# Tuning a minibinder against a Telluribacter DUF3471 protein

The target was a DUF3471 domain-containing protein from Telluribacter, and the sequence used may represent just one domain of it. The binder was an 88-residue miniprotein. All structures and binding outcomes here came from computer prediction, with no laboratory measurement.

Target sequence: MKKLTLLLLLIWSAAQSQSVTTNNNSAPHKVEDYAGTYQFKDNEYLTNFVVKVTDGALYGEADGNGANKLLPQDQPDVFKSTSQYGSIITFRRDPTSKKVTGLVLRIMDTDMVAERKE

Starting binder: DEEDKEAREFVEELISEVFEKKSEEALEMAADIYWFIRIVKKENLKDAELEVGGIVIRASRVESLAKIFDDNEELRKKIIRYAVKNYA

The predicted pose of the binder on its target:
Amino acid sequence: MKKLTLLLLLIWSAAQSQSVTTNNNSAPHKVEDYAGTYQFKDNEYLTNFVVKVTDGALYGEADGNGANKLLPQDQPDVFKSTSQYGSIITFRRDPTSKKVTGLVLRIMDTDMVAERKE
Amino acid sequence: DEEDKEAREFVEELISEVFEKKSEEALEMAADIYWFIRIVKKENLKDAELEVGGIVIRASRVESLAKIFDDNEELRKKIIRYAVKNYA
């Protein structure tokens, strides 16, 4: 049984939210924007990451190893996995079309870049 | 410093168990220690502790342990692969 109690408190204060007040009424981010299959390139650890929507929530699964819920963070397009080490998934968008084109998965301070395949 | 020595010896034993005995339990403990070291440094924690394998590792002692992980690329790769496989 592991005691990690003190480490969780610091992330909590950042979640209090800073809304950057820009008037963006045109496009709330829908969870379906992120669903798809993402393929890692030149990565010795992972091949793919599958994002699905179930009951309005995002789930991510690396290489078929079991899906974890992805919880929204303060910044749009940024999610934290419910897994033990709390991997961070940051989706990338094309700046012109605004479509999701890829993601960066960060775990243990290691960034892994994947491009959307489907 | 006896506490630093005990913590380093514990980590070196975990490394031996990971590579010589392919112990999943030792790899899990090594991964927790590595993660703790990184969080302590990243968040500048002063009072955090990790209880692992019957010992307590204090935030004030992580610098002496960090070098062991920094100097062992193969261990770091095993840790990252373990974390990705189980917790990505």

The site spanned the target's loop from Glu44 to Leu46, its loop from Ser83 to Ser87, and the strands and loop from Leu105 to Met112, with its N-terminal helix nearby. The binder met this surface with its second and fourth helices and its C-terminal tail. Every mutation below was in the binder, and each design was compared with its parent, the best design up to that point.

## 1. Tyr87Arg and Ala88Leu

Tyr87Arg and Ala88Leu, in the tail, improved predicted binding. Arg87 kept the tyrosine's contacts with target Ser83, Gln84 and Tyr85. Ala88 had offered only a backbone hydrogen bond to target Asn68, whereas Leu88 packed against Leu105 and Ile107 and made backbone hydrogen bonds with Ser81, Ser83 and Ser87. Binder Ala31 and Asp32 also gained contacts with target Tyr85.

Covering a hydrophobic patch with leucine was a plausible reason for the gain, though neither mutation was tested alone. This design became the parent.

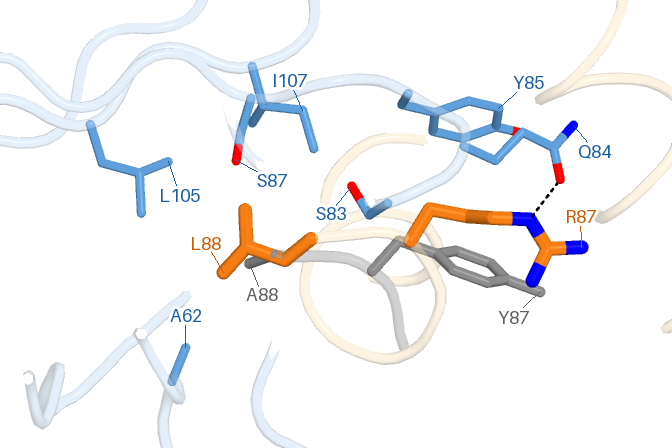
Ala88Leu and Tyr87Arg near target Gln84, Tyr85, Leu105 and Ile107, with old side chains in gray, new ones in orange and target residues in blue. These views use one predicted model apiece and draw its polar contacts as dashes; the description keeps to bonds found in a majority of the models.

## 2. Lys42Ile and Glu49Gln

With Lys42Ile and Glu49Gln, predicted binding was essentially unchanged. Lys42, on the second helix, had sat near the like charge of target Arg106, while Ile42 only grazed Asp109. Removing that possible repulsion brought no evident benefit. Position 49, on the first strand, had no lasting target contact in either form. The parent stayed.

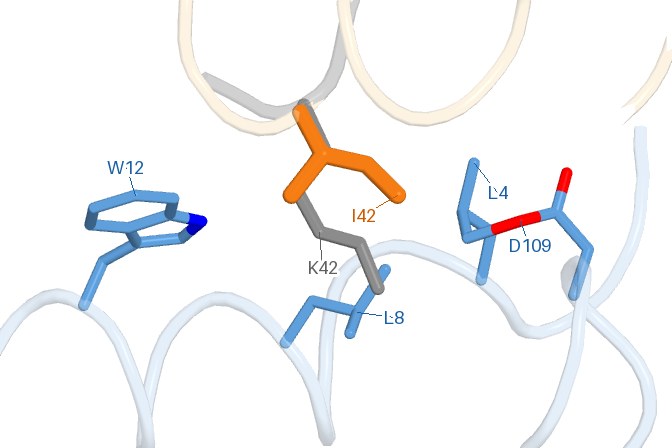
Lys42Ile with target Leu4, Leu8, Trp12 and Asp109, the old binder superimposed on the new pose.

## 3. Trp35His and Val84Ala

Trp35His and Val84Ala reduced predicted binding. On the second helix, Trp35 had lain against target Leu8, Tyr85 and Met108, but histidine reached only Tyr85. On the fourth, Ala84 kept valine's contact with target Leu46 and lost Met112. The binder shifted, and its Leu88 traded backbone hydrogen bonds with target Ser81 and Ser83 for one with Asn68. Shrinking both side chains together probably cost too much packing, and neither mutation was kept.

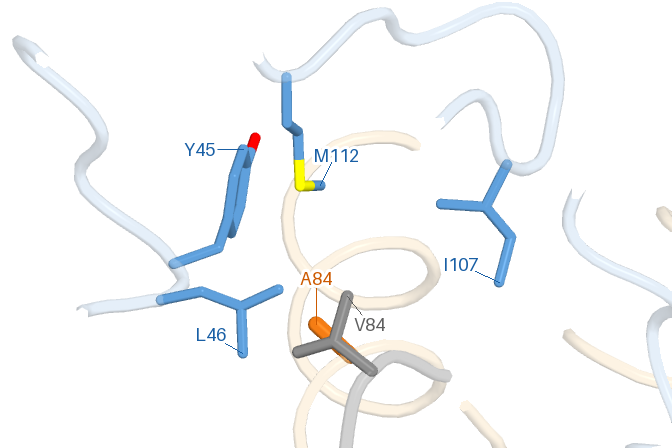
Val84Ala beside target Tyr45, Leu46, Ile107 and Met112.

## 4. Glu25Lys and Glu28Asp

Predicted binding held steady after Glu25Lys and Glu28Asp, although the pose moved. Both positions lay on the second helix, at the interface's edge. Lys25 lost the glutamate's faint contact with target Met1, and Asp28 brushed target Tyr85 as Glu28 had. There seemed to be little to lose here, and the parent remained.

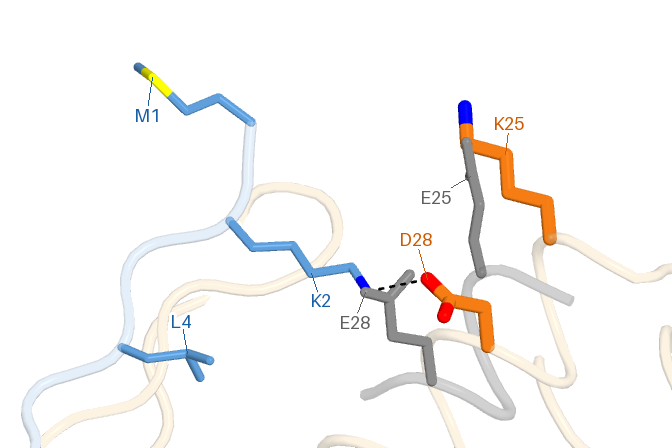
Glu28Asp and Glu25Lys near target Met1, Lys2 and Leu4.

## 5. Asp32Glu and Glu49His

The pair Asp32Glu and Glu49His sharply reduced predicted binding. Asp32, on the second helix, had hydrogen-bonded to target Gln84 and Tyr85. Glu32 merely skimmed Tyr85, and binder Ala31 lost its packing there too. Since position 49 still made no stable contact, Asp32Glu was the likelier cause. Glutamate has the same charge, but its extra carbon probably misplaced the carboxylate. The design was dropped.

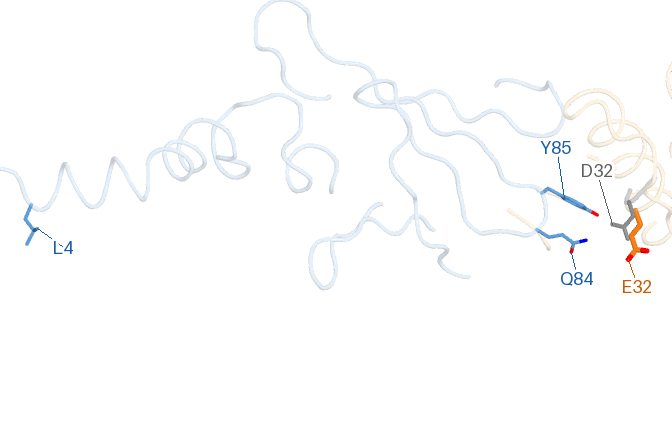
Asp32Glu with target Leu4, Gln84 and Tyr85.

## 6. Glu25Asp and Val84Ser

Glu25Asp and Val84Ser left predicted binding about the same. Asp25 lost the marginal contact with target Met1. Ser84, like the earlier alanine, touched target Leu46 but not Met112. A small residue was therefore tolerable at 84, suggesting that losing this Met112 contact did not by itself explain design 3. The parent was retained.

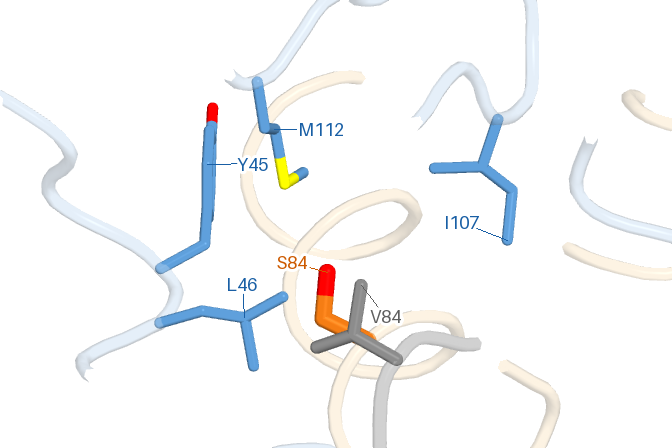
Val84Ser beside target Tyr45, Leu46, Ile107 and Met112.

## 7. Arg38Asn and Val52Asp

Arg38Asn and Val52Asp made no real difference to predicted binding. Arg38, on the second helix, had packed against target Met108 and Asp109 and formed a salt bridge with the latter. Asn38 kept only Met108, which binder Ile80 now also touched. On the first strand, Asp52 lost valine's light contact with target Thr5. The salt bridge appeared dispensable, perhaps because water competes well for exposed charges. Neither mutation was adopted.

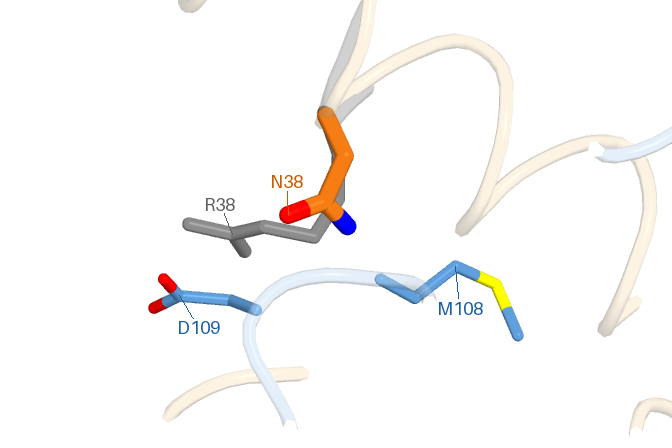
Arg38Asn next to target Met108 and Asp109.

## 8. Arg81Glu and Ala83Lys

Arg81Glu and Ala83Lys, both on the fourth helix, greatly reduced predicted binding. No reliable pose emerged, so only the old contacts offered clues. Arg81 had paired with target Glu44 and rested on Tyr45, and a glutamate there would face a like charge. Ala83 had nestled among target Tyr85, Ile107 and Met108, a poor setting for a long, charged lysine. Either could have been responsible, and both were discarded.

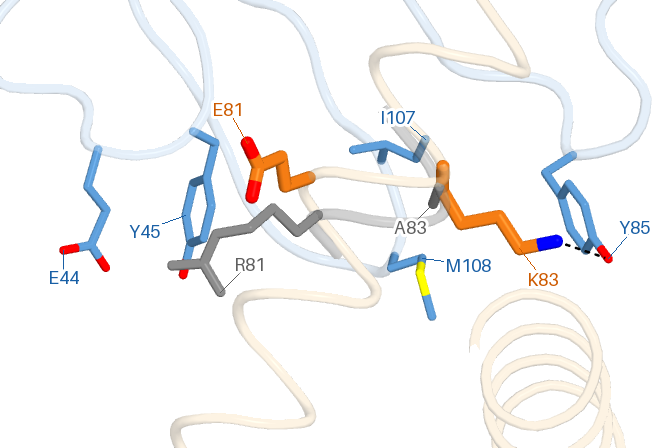
Ala83Lys and Arg81Glu with target Glu44, Tyr45, Tyr85, Ile107 and Met108.

## 9. Ile80Pro and Arg87Gln

Predicted binding was heavily reduced by Ile80Pro and Arg87Gln, and the binder could not be placed with confidence. Ile80 had packed against target Tyr45 and Thr110. Proline lacks a backbone NH and may have distorted the fourth helix. Glutamine might also have replaced arginine poorly against target Gln84 and Tyr85, but the effects could not be separated. The parent stood.

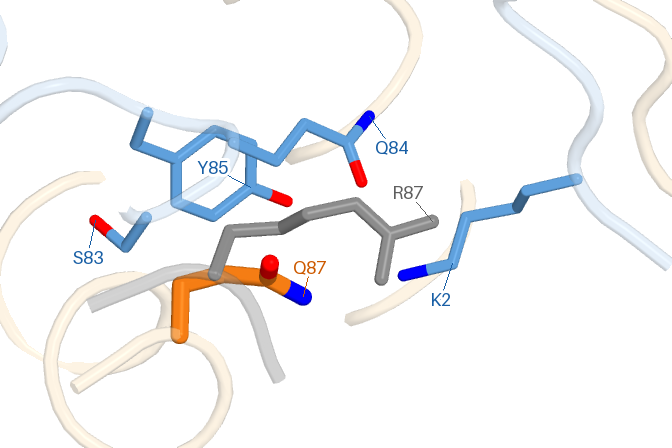
Arg87Gln near target Lys2, Ser83, Gln84 and Tyr85.

## 10. Leu50Val and Lys85Asn

Combining Leu50Val with Lys85Asn reduced predicted binding. On the first strand, Leu50 had brushed target Leu6 and Leu7, whereas Val50 packed against Leu4. Binder position 85, on the fourth helix, grazed target Asn65 before and after. Binder Ile80 swapped target Thr110 for Met108, and the tail gained contacts with target Ala62 and Asn68. These changes did not clearly explain the loss. The design was set aside.

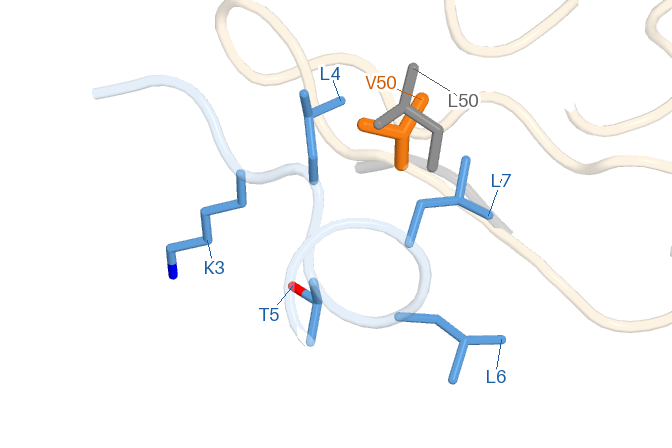
Leu50Val alongside target residues Lys3 through Leu7.

## 11. Ala31Val and Trp35Ile

Ala31Val and Trp35Ile, on the second helix, reduced predicted binding by a wide margin. Val31 hardly met target Tyr85, where alanine had packed. Ile35 kept target Tyr85 and Met108 but lost Leu8. The binder moved, and its Asp32 lost the hydrogen bonds to target Gln84 and Tyr85. The β-branched side chains may have disturbed the helix or its close fit, undoing a neighbor's bonds. Neither was carried forward.

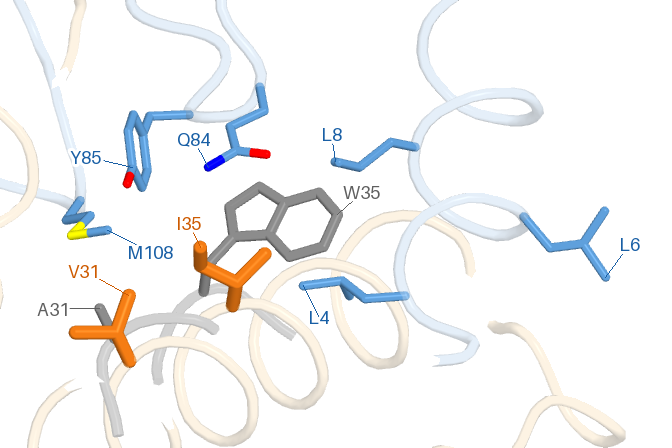
Trp35Ile and Ala31Val with target Leu8, Gln84, Tyr85 and Met108.

## 12. Ala31Glu and Arg87Glu

After Ala31Glu and Arg87Glu, predicted binding was severely reduced, with no dependable pose. Ala31 and Arg87 had both packed against target Tyr85, and Arg87 had also bonded to target Ser83 and Gln84. Glutamate may have been too bulky at 31, or the added negative charges may have repelled binder Asp32 and each other. The parent was kept.

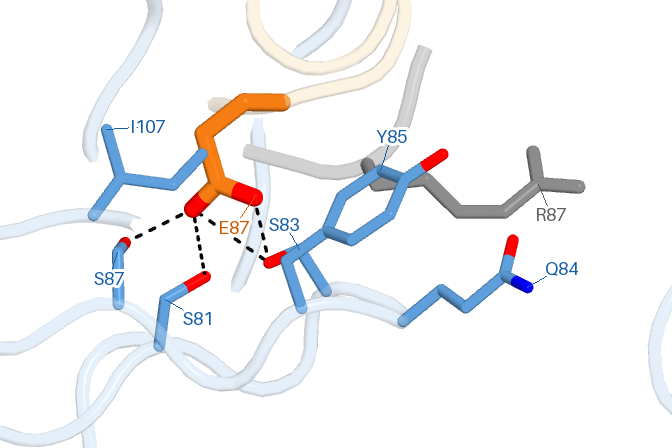
Arg87Glu near target Ser83, Gln84 and Tyr85.

## 13. Trp35His and Ile80Met

Trp35His with Ile80Met left predicted binding roughly unchanged. His35 again kept only target Tyr85, and the pose shifted. Met80 held isoleucine's contacts with target Tyr45 and Thr110 and extended to Met112, which binder Val84 released. Since the same histidine had fared worse in design 3, methionine may have offset a loss, or histidine may have cost little alone. The parent was not replaced.

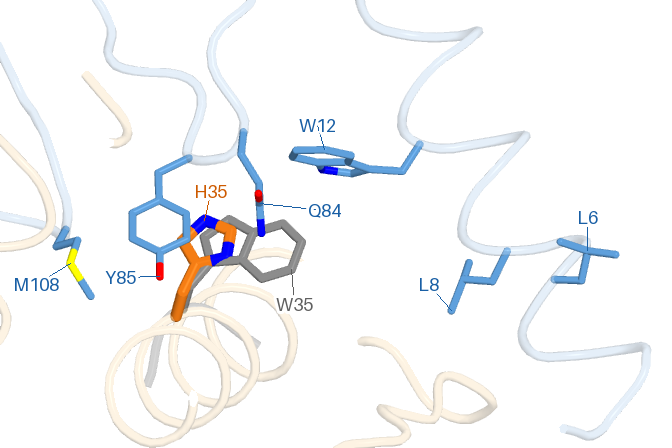
Trp35His with target Leu8, Gln84, Tyr85 and Met108.

## 14. Tyr34Phe and Glu49Arg

Tyr34Phe and Glu49Arg had no clear effect on predicted binding. Phe34, on the second helix, packed against target Met108 just as tyrosine had, so the hydroxyl seemed unnecessary. Position 49 stayed clear of the target even with its charge reversed, which strengthened the case against Asp32Glu in design 5. The parent carried on.

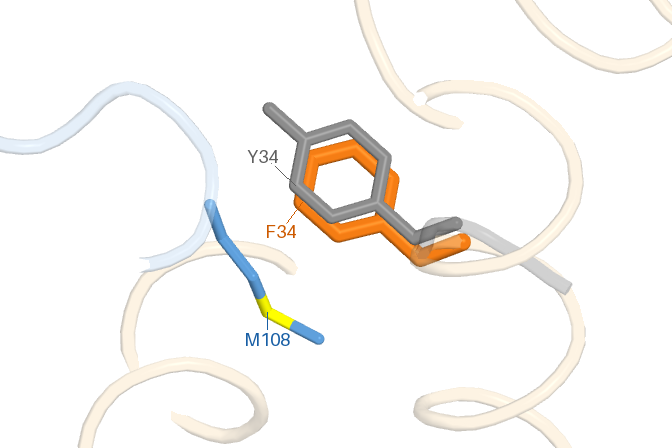
Tyr34Phe against target Met108.

## 15. Asp32Ala and Val84Leu

A large reduction in predicted binding followed Asp32Ala and Val84Leu. Ala32 lost the hydrogen bonds to target Gln84 and Tyr85. Leu84 added target Tyr45 and Ile107 to valine's contacts, but the pose shifted and binder Leu88 lost target Ile107 and Ser87. The missing aspartate was the main suspect, although the larger residue at 84 may also have crowded the tail. Both were dropped.

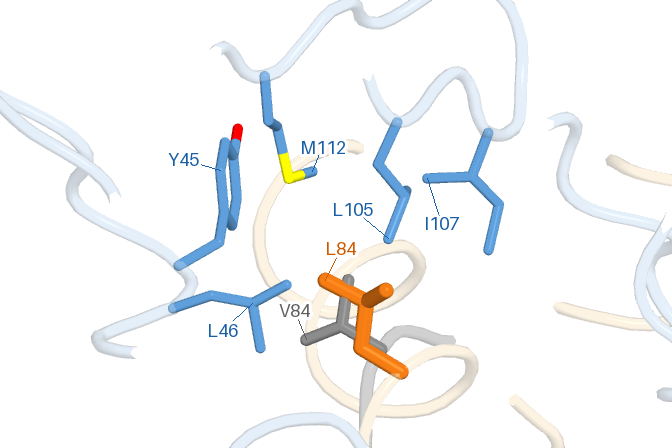
Val84Leu among target Tyr45, Leu46, Leu105, Ile107 and Met112.

## 16. Arg38Leu and Ile80Met

Predicted binding improved with Arg38Leu and Ile80Met. Leu38 gave up the salt bridge but still packed against target Met108 and Asp109. Met80 again spanned target Tyr45, Thr110 and Met112, taking over the last from binder Val84. Binder Leu88 gained target Leu46 and exchanged its backbone bond with Ser87 for one with Asn68.

Leucine's nonpolar surface and methionine's flexible reach plausibly suited this methionine-rich patch, though neither was tested alone. This design became the new parent.

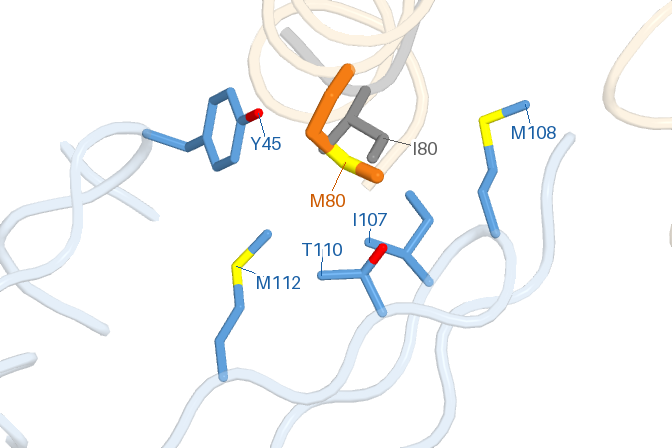
Ile80Met with target Tyr45, Ile107, Met108, Thr110 and Met112.

## 17. Glu28Asn and Asp32Gln

Glu28Asn and Asp32Gln strongly reduced predicted binding. In the new parent, both acids had formed salt bridges with target Lys2, and Asp32 had retained its bonds to target Gln84 and Tyr85. Neither neutral amide held any lasting contact. Binder Ala31, Tyr34 and Val84 also lost packing, and a new salt bridge from binder Lys77 to target Glu44 did not compensate. Once again, position 32 seemed to need aspartate. The design was discarded.

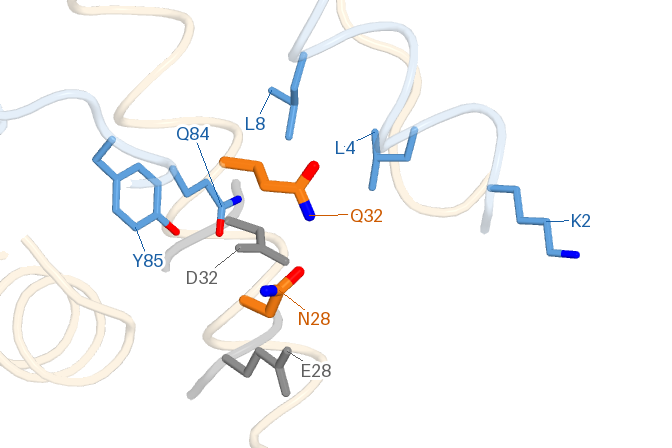
Asp32Gln and Glu28Asn near target Lys2, Gln84 and Tyr85.

## 18. Lys42Gln and Glu43Leu

With Lys42Gln and Glu43Leu, predicted binding was effectively unchanged. Gln42 removed the like-charge pairing with target Arg106, and Leu43 lost glutamate's packing against target Trp12. Neither held a stable contact, though binder Ala48 gained one with target Leu8. This part of the second helix appeared to matter little, and the parent stayed.

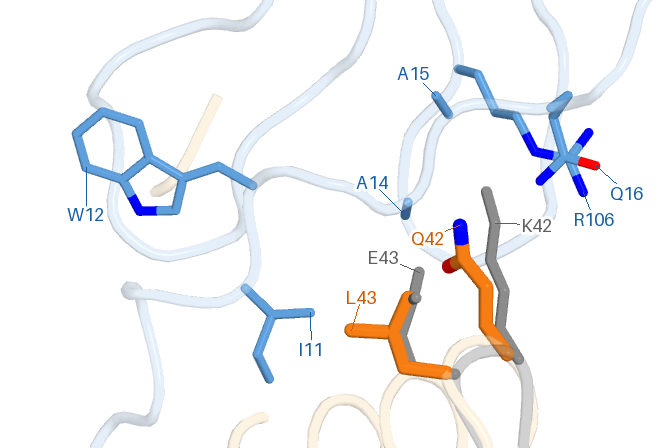
Glu43Leu and Lys42Gln with target Trp12 and Arg106.

## 19. Lys77Arg and Arg81Lys

Lys77Arg and Arg81Lys, on the fourth helix, kept predicted binding about level. Lys77 had only brushed target Glu44 and Tyr45, but Arg77 formed a salt bridge with Glu44. Lys81 lost arginine's bridge to that residue while still resting on Tyr45. The charge pair had apparently just moved by one helical turn. Neither mutation was kept.

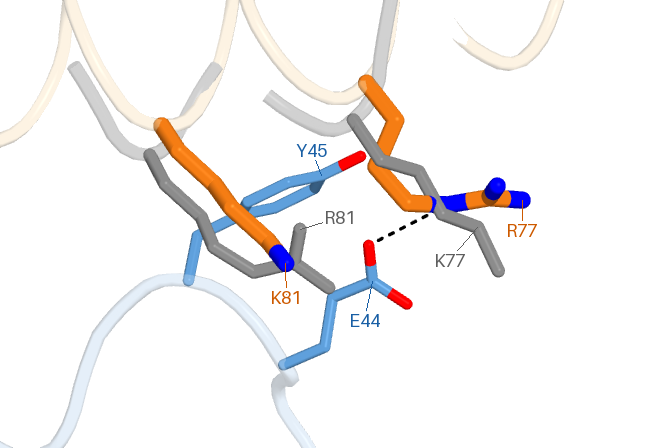
Arg81Lys and Lys77Arg beside target Glu44 and Tyr45.

## The best design

Design 16 was the best overall, carrying Arg38Leu, Ile80Met, Tyr87Arg and Ala88Leu. Its predicted binding was greatly improved over the start, and its interface was modelled with confidence.

Final binder: DEEDKEAREFVEELISEVFEKKSEEALEMAADIYWFILIVKKENLKDAELEVGGIVIRASRVESLAKIFDDNEELRKKIMRYAVKNRL

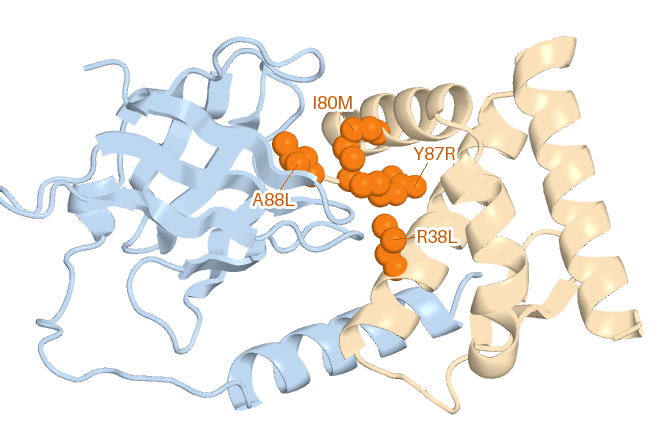
The final complex, with the target in pale blue, the binder in pale orange and side chains that differ from the start as orange spheres.

## What this target wants

Mutations came in pairs, so preferences at single positions remained inferences. The predictions most consistently favored aspartate at binder position 32, bonded to target Gln84 and Tyr85. Around that tyrosine, they favored small alanines at binder positions 31 and 83, tryptophan at 35, and arginine at 87, where tyrosine made the same contacts.

They also favored nonpolar side chains over the target's hydrophobic surface: binder Leu88 against Leu105 and Ile107, Met80 across Tyr45, Thr110 and Met112, and Leu38 and an aromatic ring at 34 against Met108. Valine or serine served at binder position 84. A positive charge facing target Glu44 seemed suitable from either 77 or 81, while binder positions 25, 42, 43 and 49 were tolerant.

The predictions argued above all against replacing Asp32, even with glutamate. Other changes to avoid, each seen only in an unfavorable pair, were larger residues at 31, 83 or 84, isoleucine at 35, proline at 80, glutamate at 81, and glutamine or glutamate at 87.